# Designing a minibinder against a Bacillota LNS2/PITP domain-containing protein

Target, an LNS2/PITP domain-containing protein from Bacillota: MYSVLVFIDGTICDQRNRIQFVDTPYFNSEDNILSDLPTGGSLKCMTELSSKYKLIYIGARPDSYVDITRKWLKKVGFPEGEVYLGENQEERMKIVLELKDKNDFIAGIGDRWDDNELHLAIGCKSIILKEWEPNWDTVRKYI

Starting minibinder: MSEKEENQRLARAVLKALQATVQRLQRLERRRGEDDPESVAVRATALAMLHIFKEYFPDPDEEYVIEAADPAQDAEEEAQ

In silico complex, binder last:
Amino acid sequence: MYSVLVFIDGTICDQRNRIQFVDTPYFNSEDNILSDLPTGGSLKCMTELSSKYKLIYIGARPDSYVDITRKWLKKVGFPEGEVYLGENQEERMKIVLELKDKNDFIAGIGDRWDDNELHLAIGCKSIILKEWEPNWDTVRKYI
Amino acid sequence: MSEKEENQRLARAVLKALQATVQRLQRLERRRGEDDPESVAVRATALAMLHIFKEYFPDPDEEYVIEAADPAQDAEEEAQ
Repeated sequence: MYSVLVFIDGTICDQRNRIQFVDTPYFNSEDNILSDLPTGGSLKCMTELSSKYKLIYIGARPDSYVDITRKWLKKVGFPEGEVYLGENQEERMKIVLELKDKNDFIAGIGDRWDDNELHLAIGCKSIILKEWEPNWDTVRKYI
Repeated sequence: MSEKEENQRLARAVLKALQATVQRLQRLERRRGEDDPESVAVRATALAMLHIFKEYFPDPDEEYVIEAADPAQDAEEEAQ
């Protein structure tokens, strides 16, 4: 079974509703994180992909947020998948190089050049979507 | 043509070249392995192109795709 690497914030998660709390201790509270919306169309597309591929989620959040991130995915209804978090590109690069040895990645989906760099290191197709406002028909066309 | 339009056209041309280089890299690595001298050289080229591209074209306003080399073509080539 082939795997697909999926970036979280900006790609499938729209955290812009939390901006009103940015200068408060509540910005990263469980309730605020769990209130993030999926980006438009992401849930449907991820559900479609999960019928054919193993989904692996990667994000830029601190590693301590893995459990709350899994909870958010479940609350919204995203397909189950492994979750990996690295706060910086060096950490995320180490993660994907280890994952490369354990998975047959067909594609990576993200919203920044940093994601493209990770996908190049893996050696898979790289799909870079517009941050916060991705067009999921592009994913359907190329996967 | 405006300067913005010229820069966008240049960025797309560089992206197209990166696309071709990545596909070449993937074919080489599958056929000859990652440690093959040509595979190593082409990977270094693709990384350099990506890093240079990031300097000229930070985060894109539009989406883009770097396609993988078609595995079916690799299987066909090996059978010959």

Every structure and every verdict on binding here comes from prediction, not measurement.

## Design 1: Y64I

The swap Y64I, in the binder's strand, is predicted to be neutral. Tyrosine packs against the target's W113, N116 and I128 and hydrogen-bonds to N116. Isoleucine keeps only the W113 packing and the backbone pairing with I128, so the other contacts appear dispensable.

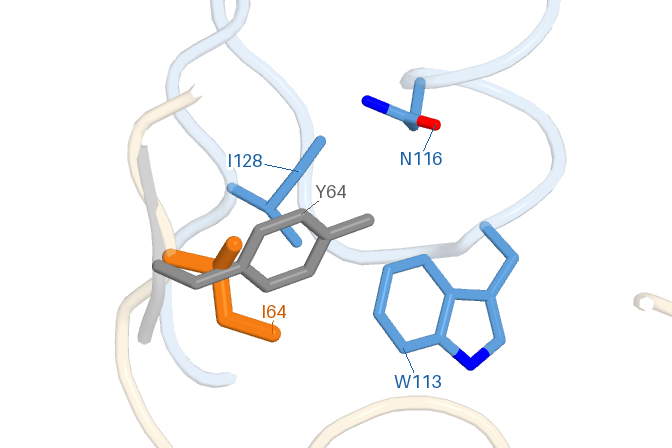
Y64I beside target W113, N116 and I128, with the old side chain in gray, the new one in orange and target residues in blue. Each close-up shows one of several predicted models, with close polar atoms joined by dashes; the text counts only contacts that most of the models share.

## Design 2: I66L

Further along the strand, I66L makes no real difference to the prediction. Both residues pair with the target's S126 through the backbone, which either side chain allows.

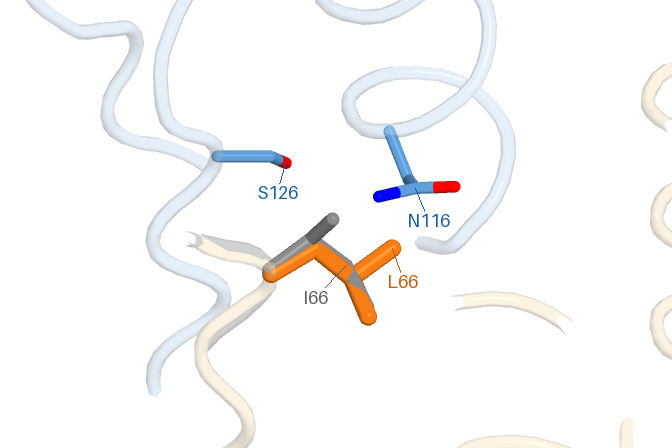
I66L with target N116 and S126.

## Design 3: Y64F

With Y64F, the prediction stays level. Phenylalanine lacks the hydroxyl and loses the hydrogen bond to the target's N116, but retains the W113 packing and I128 backbone pairing. These are the same contacts isoleucine keeps, and they seem to suffice.

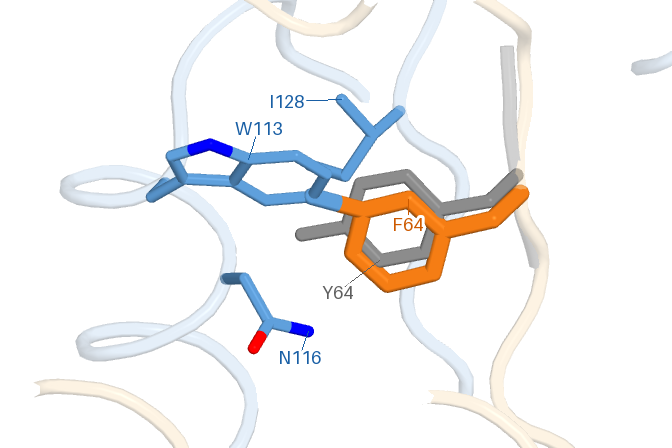
Y64F with target W113, N116 and I128.

## Design 4: D59S

The loop swap D59S is predicted to be neutral. Aspartate only grazes the target's R112 and W113, and serine just R112. Despite the nearby arginine, the negative charge apparently contributes little.

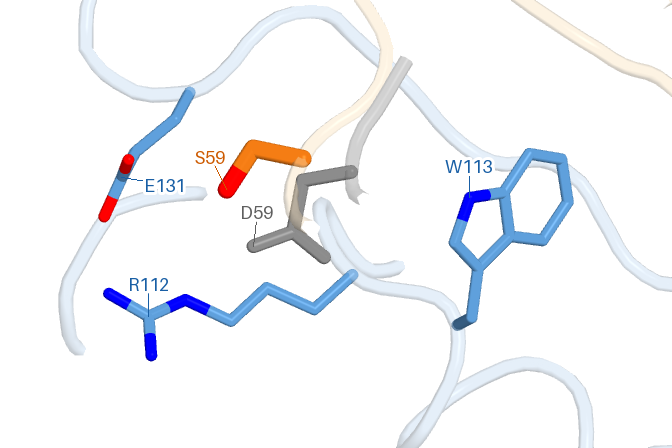
D59S with target R112, W113 and E131.

## Design 5: E63D

E63D, in the loop before the strand, comes out ahead in the prediction and becomes the best design so far. Both acids pack against the target's L129 and T138 and hydrogen-bond to T138, so the contacts do not explain the gain. The shorter aspartate may give up less flexibility in making them.

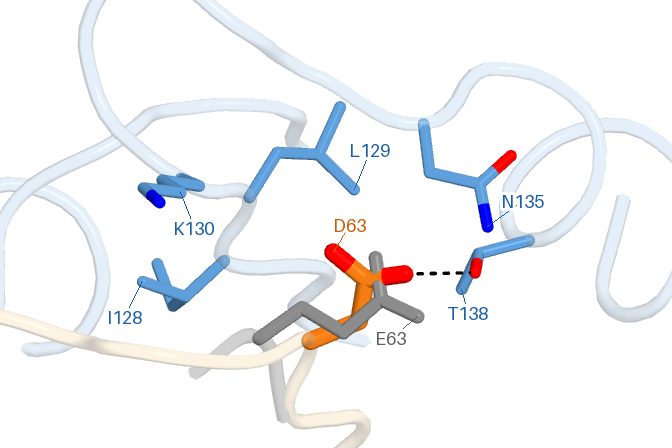
E63D with target I128, L129, K130, N135 and T138.

## Design 6: K54L

Added to the E63D design, K54L in the second helix is predicted to be deleterious. Lysine lies against the target's W113 and forms a salt bridge with D114. Leucine offers hydrocarbon but no charge, and the variant cannot be placed reliably on the target, suggesting that the salt bridge matters.

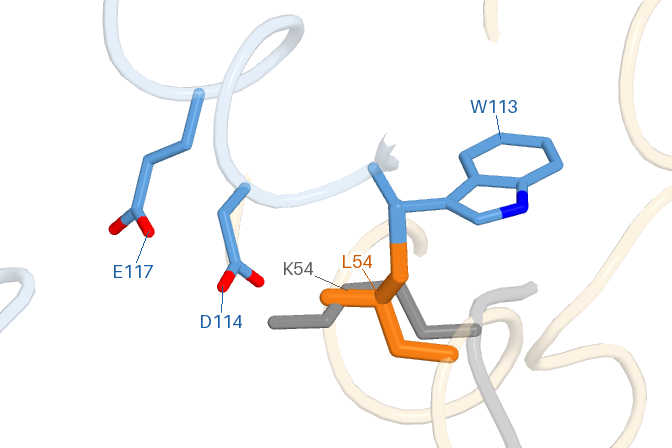
K54L with target W113, D114 and E117.

## Design 7: Y64L and I66Q

Together, Y64L and I66Q come out far behind in the prediction. Binder Y64 and I66 pair with the target's I128 and S126, and pack against W113 and S126 respectively. The variant has no trustworthy binding mode. Both positions tolerated hydrophobic replacements earlier, which casts suspicion on the polar glutamine, but neither swap is tested alone.

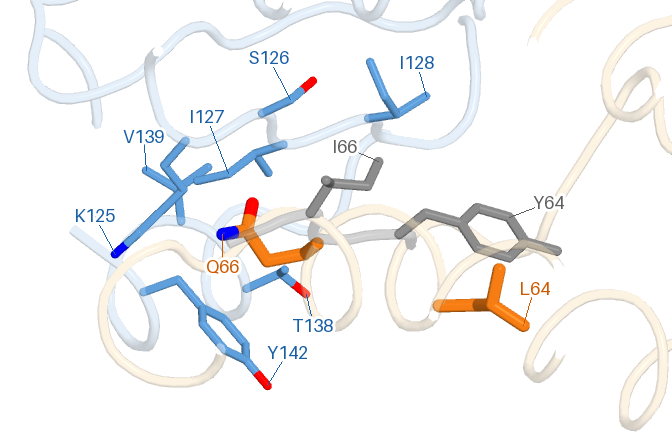
I66Q and Y64L laid onto the earlier design's pose, with target S126, I127, I128 and their neighbors.

## Design 8: L25Y and E67A

The prediction puts the pair L25Y and E67A behind. L25, in the first helix, merely brushes the target's L120, while binder E67 forms a salt bridge with K125 and rests against Y142. The variant's placement is uncertain; either the missing acid or the added bulk of tyrosine could be responsible.

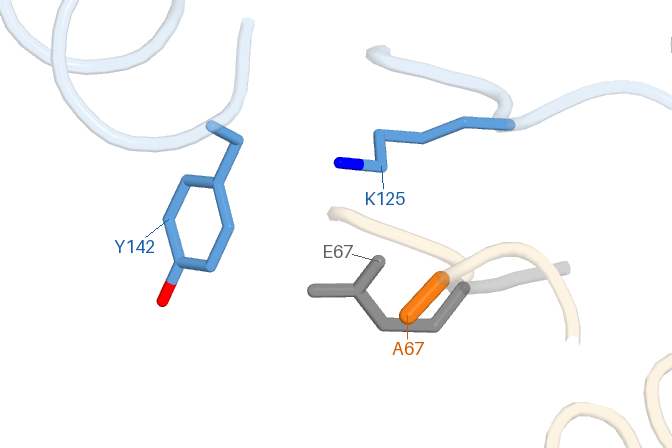
E67A with target K125 and Y142.

## Design 9: L18E and R43N

Combining L18E and R43N, one in each helix, is predicted to be deleterious. The original residues make only glancing contact, L18 with the target's N116 and R43 with L120 and A121. With no dependable model of the new complex, the contacts cannot explain the loss. Both swaps make the binder more negative, which might suit the target's acidic D114 and E117 poorly.

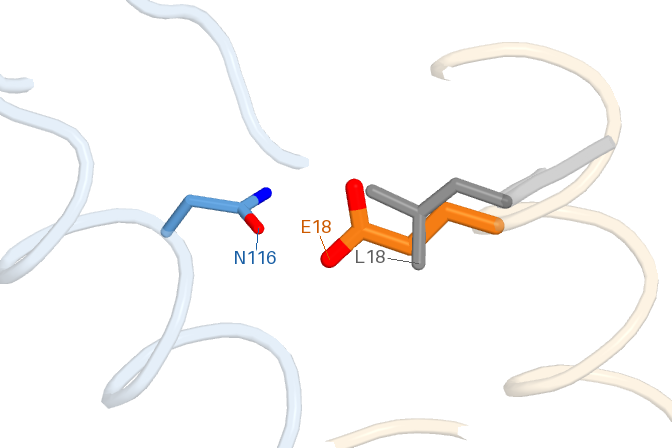
L18E laid onto the earlier design's pose, with target N116.

## Design 10: V22I and D61N

V22I and D61N come out far ahead in the prediction, and both are carried forward with E63D. In the first helix, isoleucine packs against the target's L120 as valine did, perhaps more snugly with its extra carbon. In the loop, D61 had no persistent contact, whereas asparagine hydrogen-bonds to the target's K130.

The binder also resettles around target W113: L18 and P58 now pack against it in place of L15 and P60, and L50 takes over the backbone hydrogen bond from F57. The credit cannot be divided between the swaps.

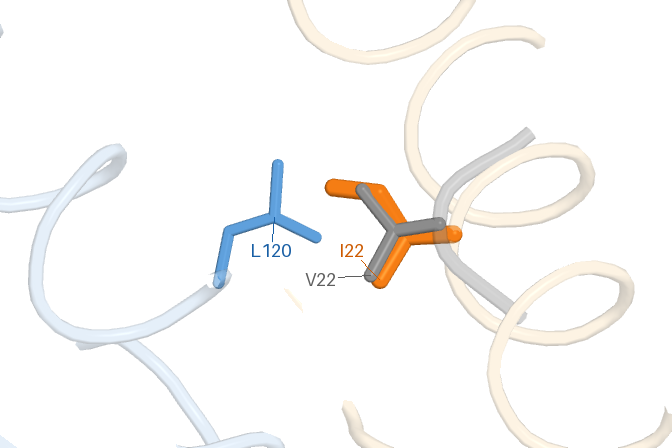
V22I with target L120.

## Design 11: L25V and L50R

L25V with L50R is predicted to be strongly deleterious. Valine loses the faint contact with the target's L120. In the second helix, L50 packs against target W113, N116 and E117; arginine stays against W113 and adds a hydrogen bond to N116 and a salt bridge with E117.

Meanwhile, binder L18 leaves W113 and E67 leaves Y142. The new polar contacts may not repay the cost of crowding a charge into this site, though L25V could also contribute.

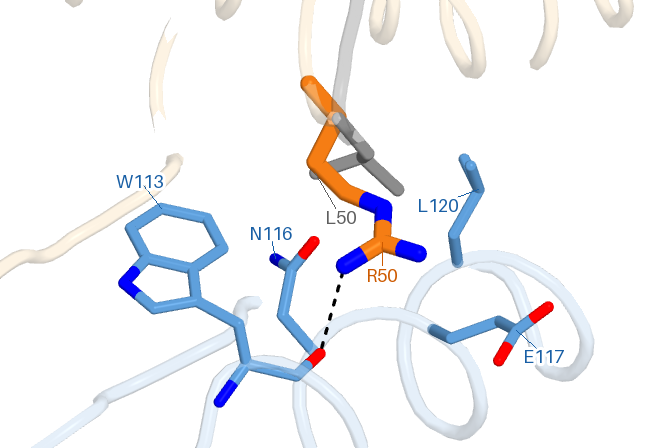
L50R with target W113, N116, E117 and L120.

## Design 12: L47F

On its own, L47F in the second helix falls far behind in the prediction. Leucine packs against the target's L120, and phenylalanine reaches E117 as well. Although contacts appear elsewhere, W113 loses its packing with binder L18 and its hydrogen bond with the L50 backbone. The larger ring probably pushes the helices out of position.

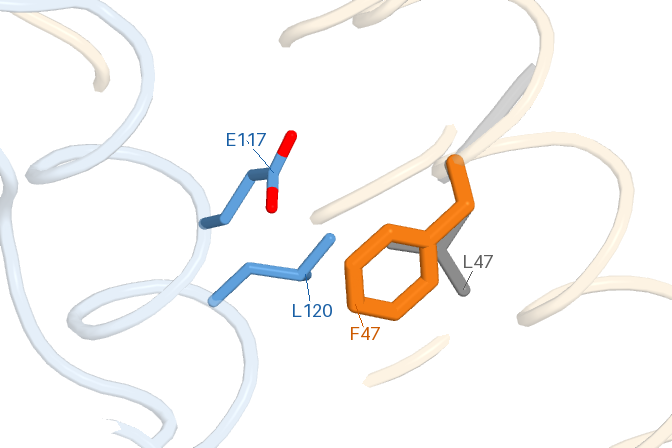
L47F with target E117 and L120.

## Design 13: I22Y and N61Q

A large deleterious effect is predicted for I22Y with N61Q. Tyrosine still meets the target's L120, but the longer glutamine only skims K130, without the hydrogen bond. Binder L18 and L50 let go of W113, and F57 and P60 return to it, partly restoring the older arrangement. Bulk at 22, the lost bond at 61, or both could be the cause.

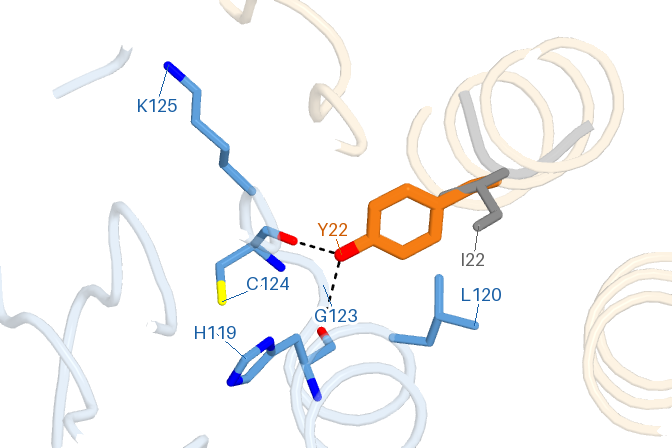
I22Y with target H119, L120, G123, C124 and K125.

## Design 14: A17E and V40K

The helix swaps A17E and V40K leave the prediction about where it was. Neither position makes lasting contact with the target before or after, which probably explains why the new charges are tolerated.

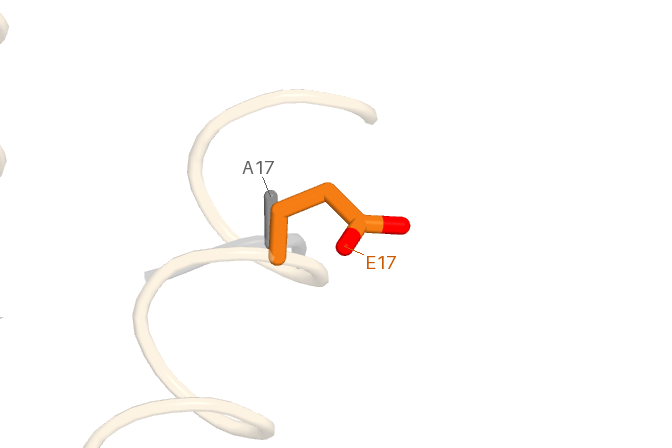
A17E, with no target residue close enough to be drawn.

## Design 15: E34N

E34N, in the loop between the helices, is predicted to be neutral. Glutamate forms a salt bridge with the target's K100, which asparagine hardly reaches. This ion pair seems to be worth little, perhaps because water competes for both charges.

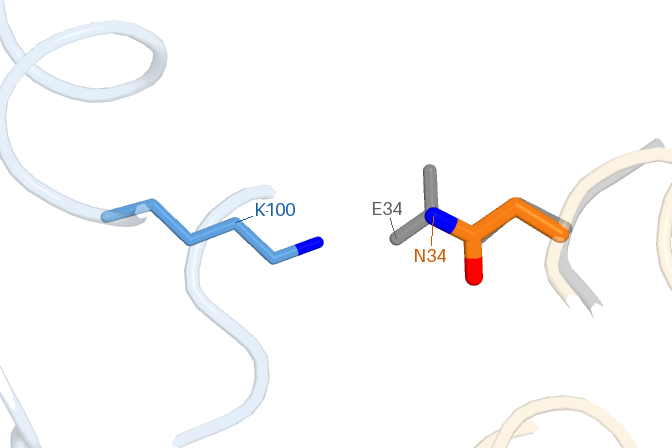
E34N with target K100.

## Design 16: V65I and I66F

The strand swaps V65I and I66F come out behind in the prediction. Isoleucine keeps valine's packing against the target's I127 and Y142. Phenylalanine preserves the S126 backbone pairing and adds packing against W113, N116 and S126.

However, binder L18 and L50 lose contacts with W113, and E67 loses Y142. The ring may be competing for space around the tryptophan, but its effect cannot be separated from that of V65I.

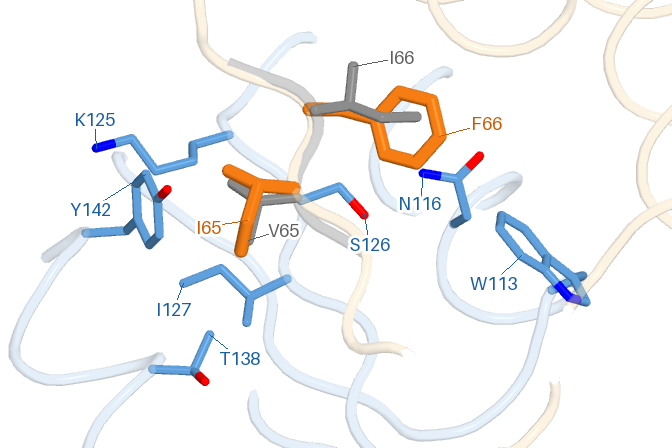
I66F and V65I with target W113, N116, S126, I127, Y142 and their neighbors.

## Design 17: V65P

V65P is predicted to be highly deleterious. Valine packs against the target's I127 and Y142 and sits between the binder residues that pair with I128 and S126. No convincing complex emerges with proline, whose constrained backbone and missing amide hydrogen probably disrupt the strand.

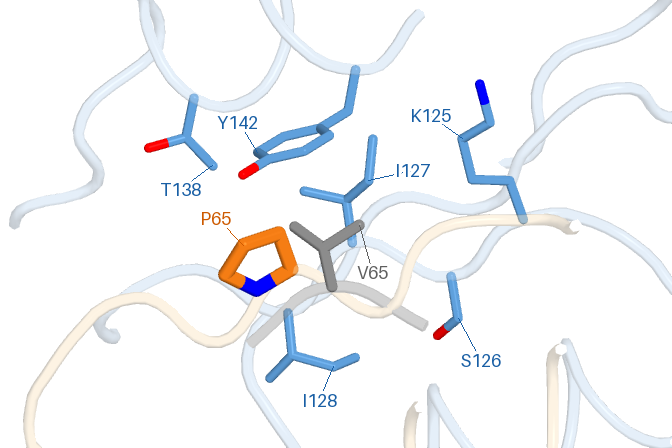
V65P with target S126, I127, I128, Y142 and their neighbors.

## Design 18: P58F

The prediction puts the loop swap P58F ahead, so it joins the best design so far. Proline already packs against the target's W113, and phenylalanine plausibly offers the indole a broader, aromatic partner. Binder D63 also gains a hydrogen bond to the K130 backbone, and A68 settles against C124. Unlike the helix at 47, this loop seems to have room for a ring.

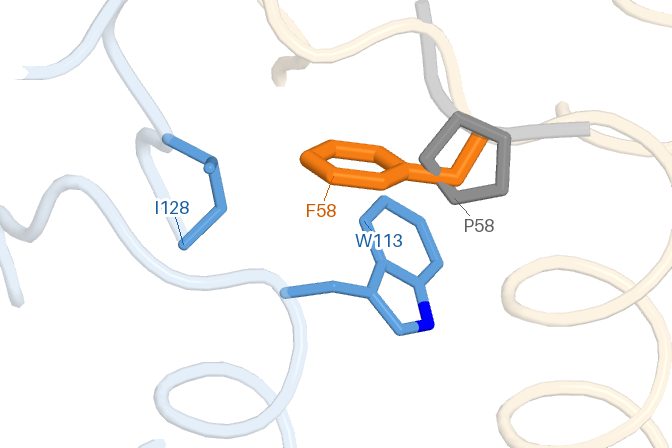
P58F with target W113 and I128.

## Design 19: N61F

N61F comes out far behind in the prediction. Phenylalanine packs against the target's K130 but cannot replace asparagine's hydrogen bond, and binder K54 loses its packing against D114. This single swap suggests that 61 needs a polar group with the right reach, consistent with the loss seen when glutamine accompanied I22Y.

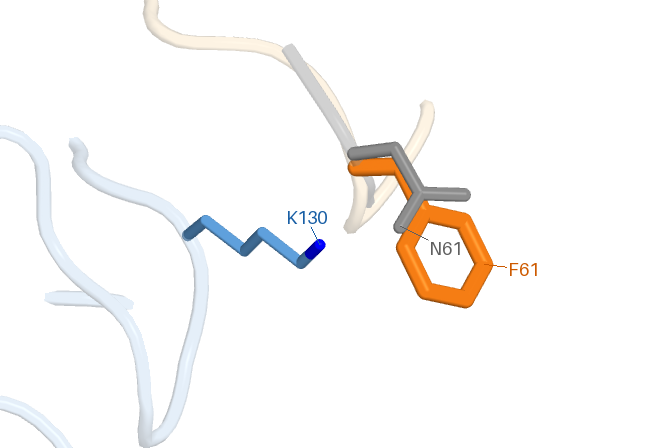
N61F with target K130.

## The final design

Design 18 is the best overall, combining V22I, P58F, D61N and E63D. It comes out far ahead of the start in the prediction, with a confidently modelled interface.

Final sequence: MSEKEENQRLARAVLKALQATIQRLQRLERRRGEDDPESVAVRATALAMLHIFKEYFFDPNEDYVIEAADPAQDAEEEAQ

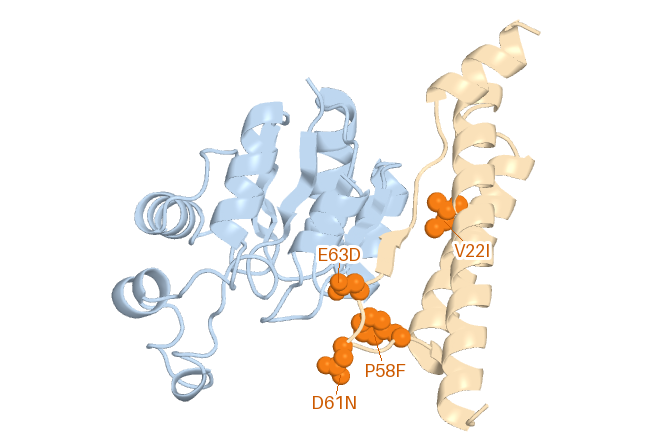
The final complex, with the target in pale blue, the binder in pale orange and the side chains that differ from the start as orange spheres.

## What this target wants

The predictions favor a hydrophobic surround for target W113, supplied by binder L18, L50, F53, F58 and Y64, with lysine at 54 reaching over to target D114. Against target L120, they favor medium-sized aliphatic residues, I22 and L47.

They also favor a binder strand paired with target S126 and I128. Position 64 accepts tyrosine, phenylalanine or isoleucine, and 66 accepts isoleucine or leucine, while V65 covers target I127 and Y142. In the preceding loop, short polar side chains do best: N61 for target K130, and D63 for T138 and the K130 backbone.

Binder positions 17, 34, 40 and 59 appear forgiving. The predictions disfavor proline at 65, phenylalanine at 47 or 61, and leucine at 54. Paired swaps argue more tentatively against arginine at 50, tyrosine at 22, glutamine or phenylalanine at 66, and losing the acid at 67. Extra contacts do not guarantee better predicted binding, especially when they disturb the packing around W113.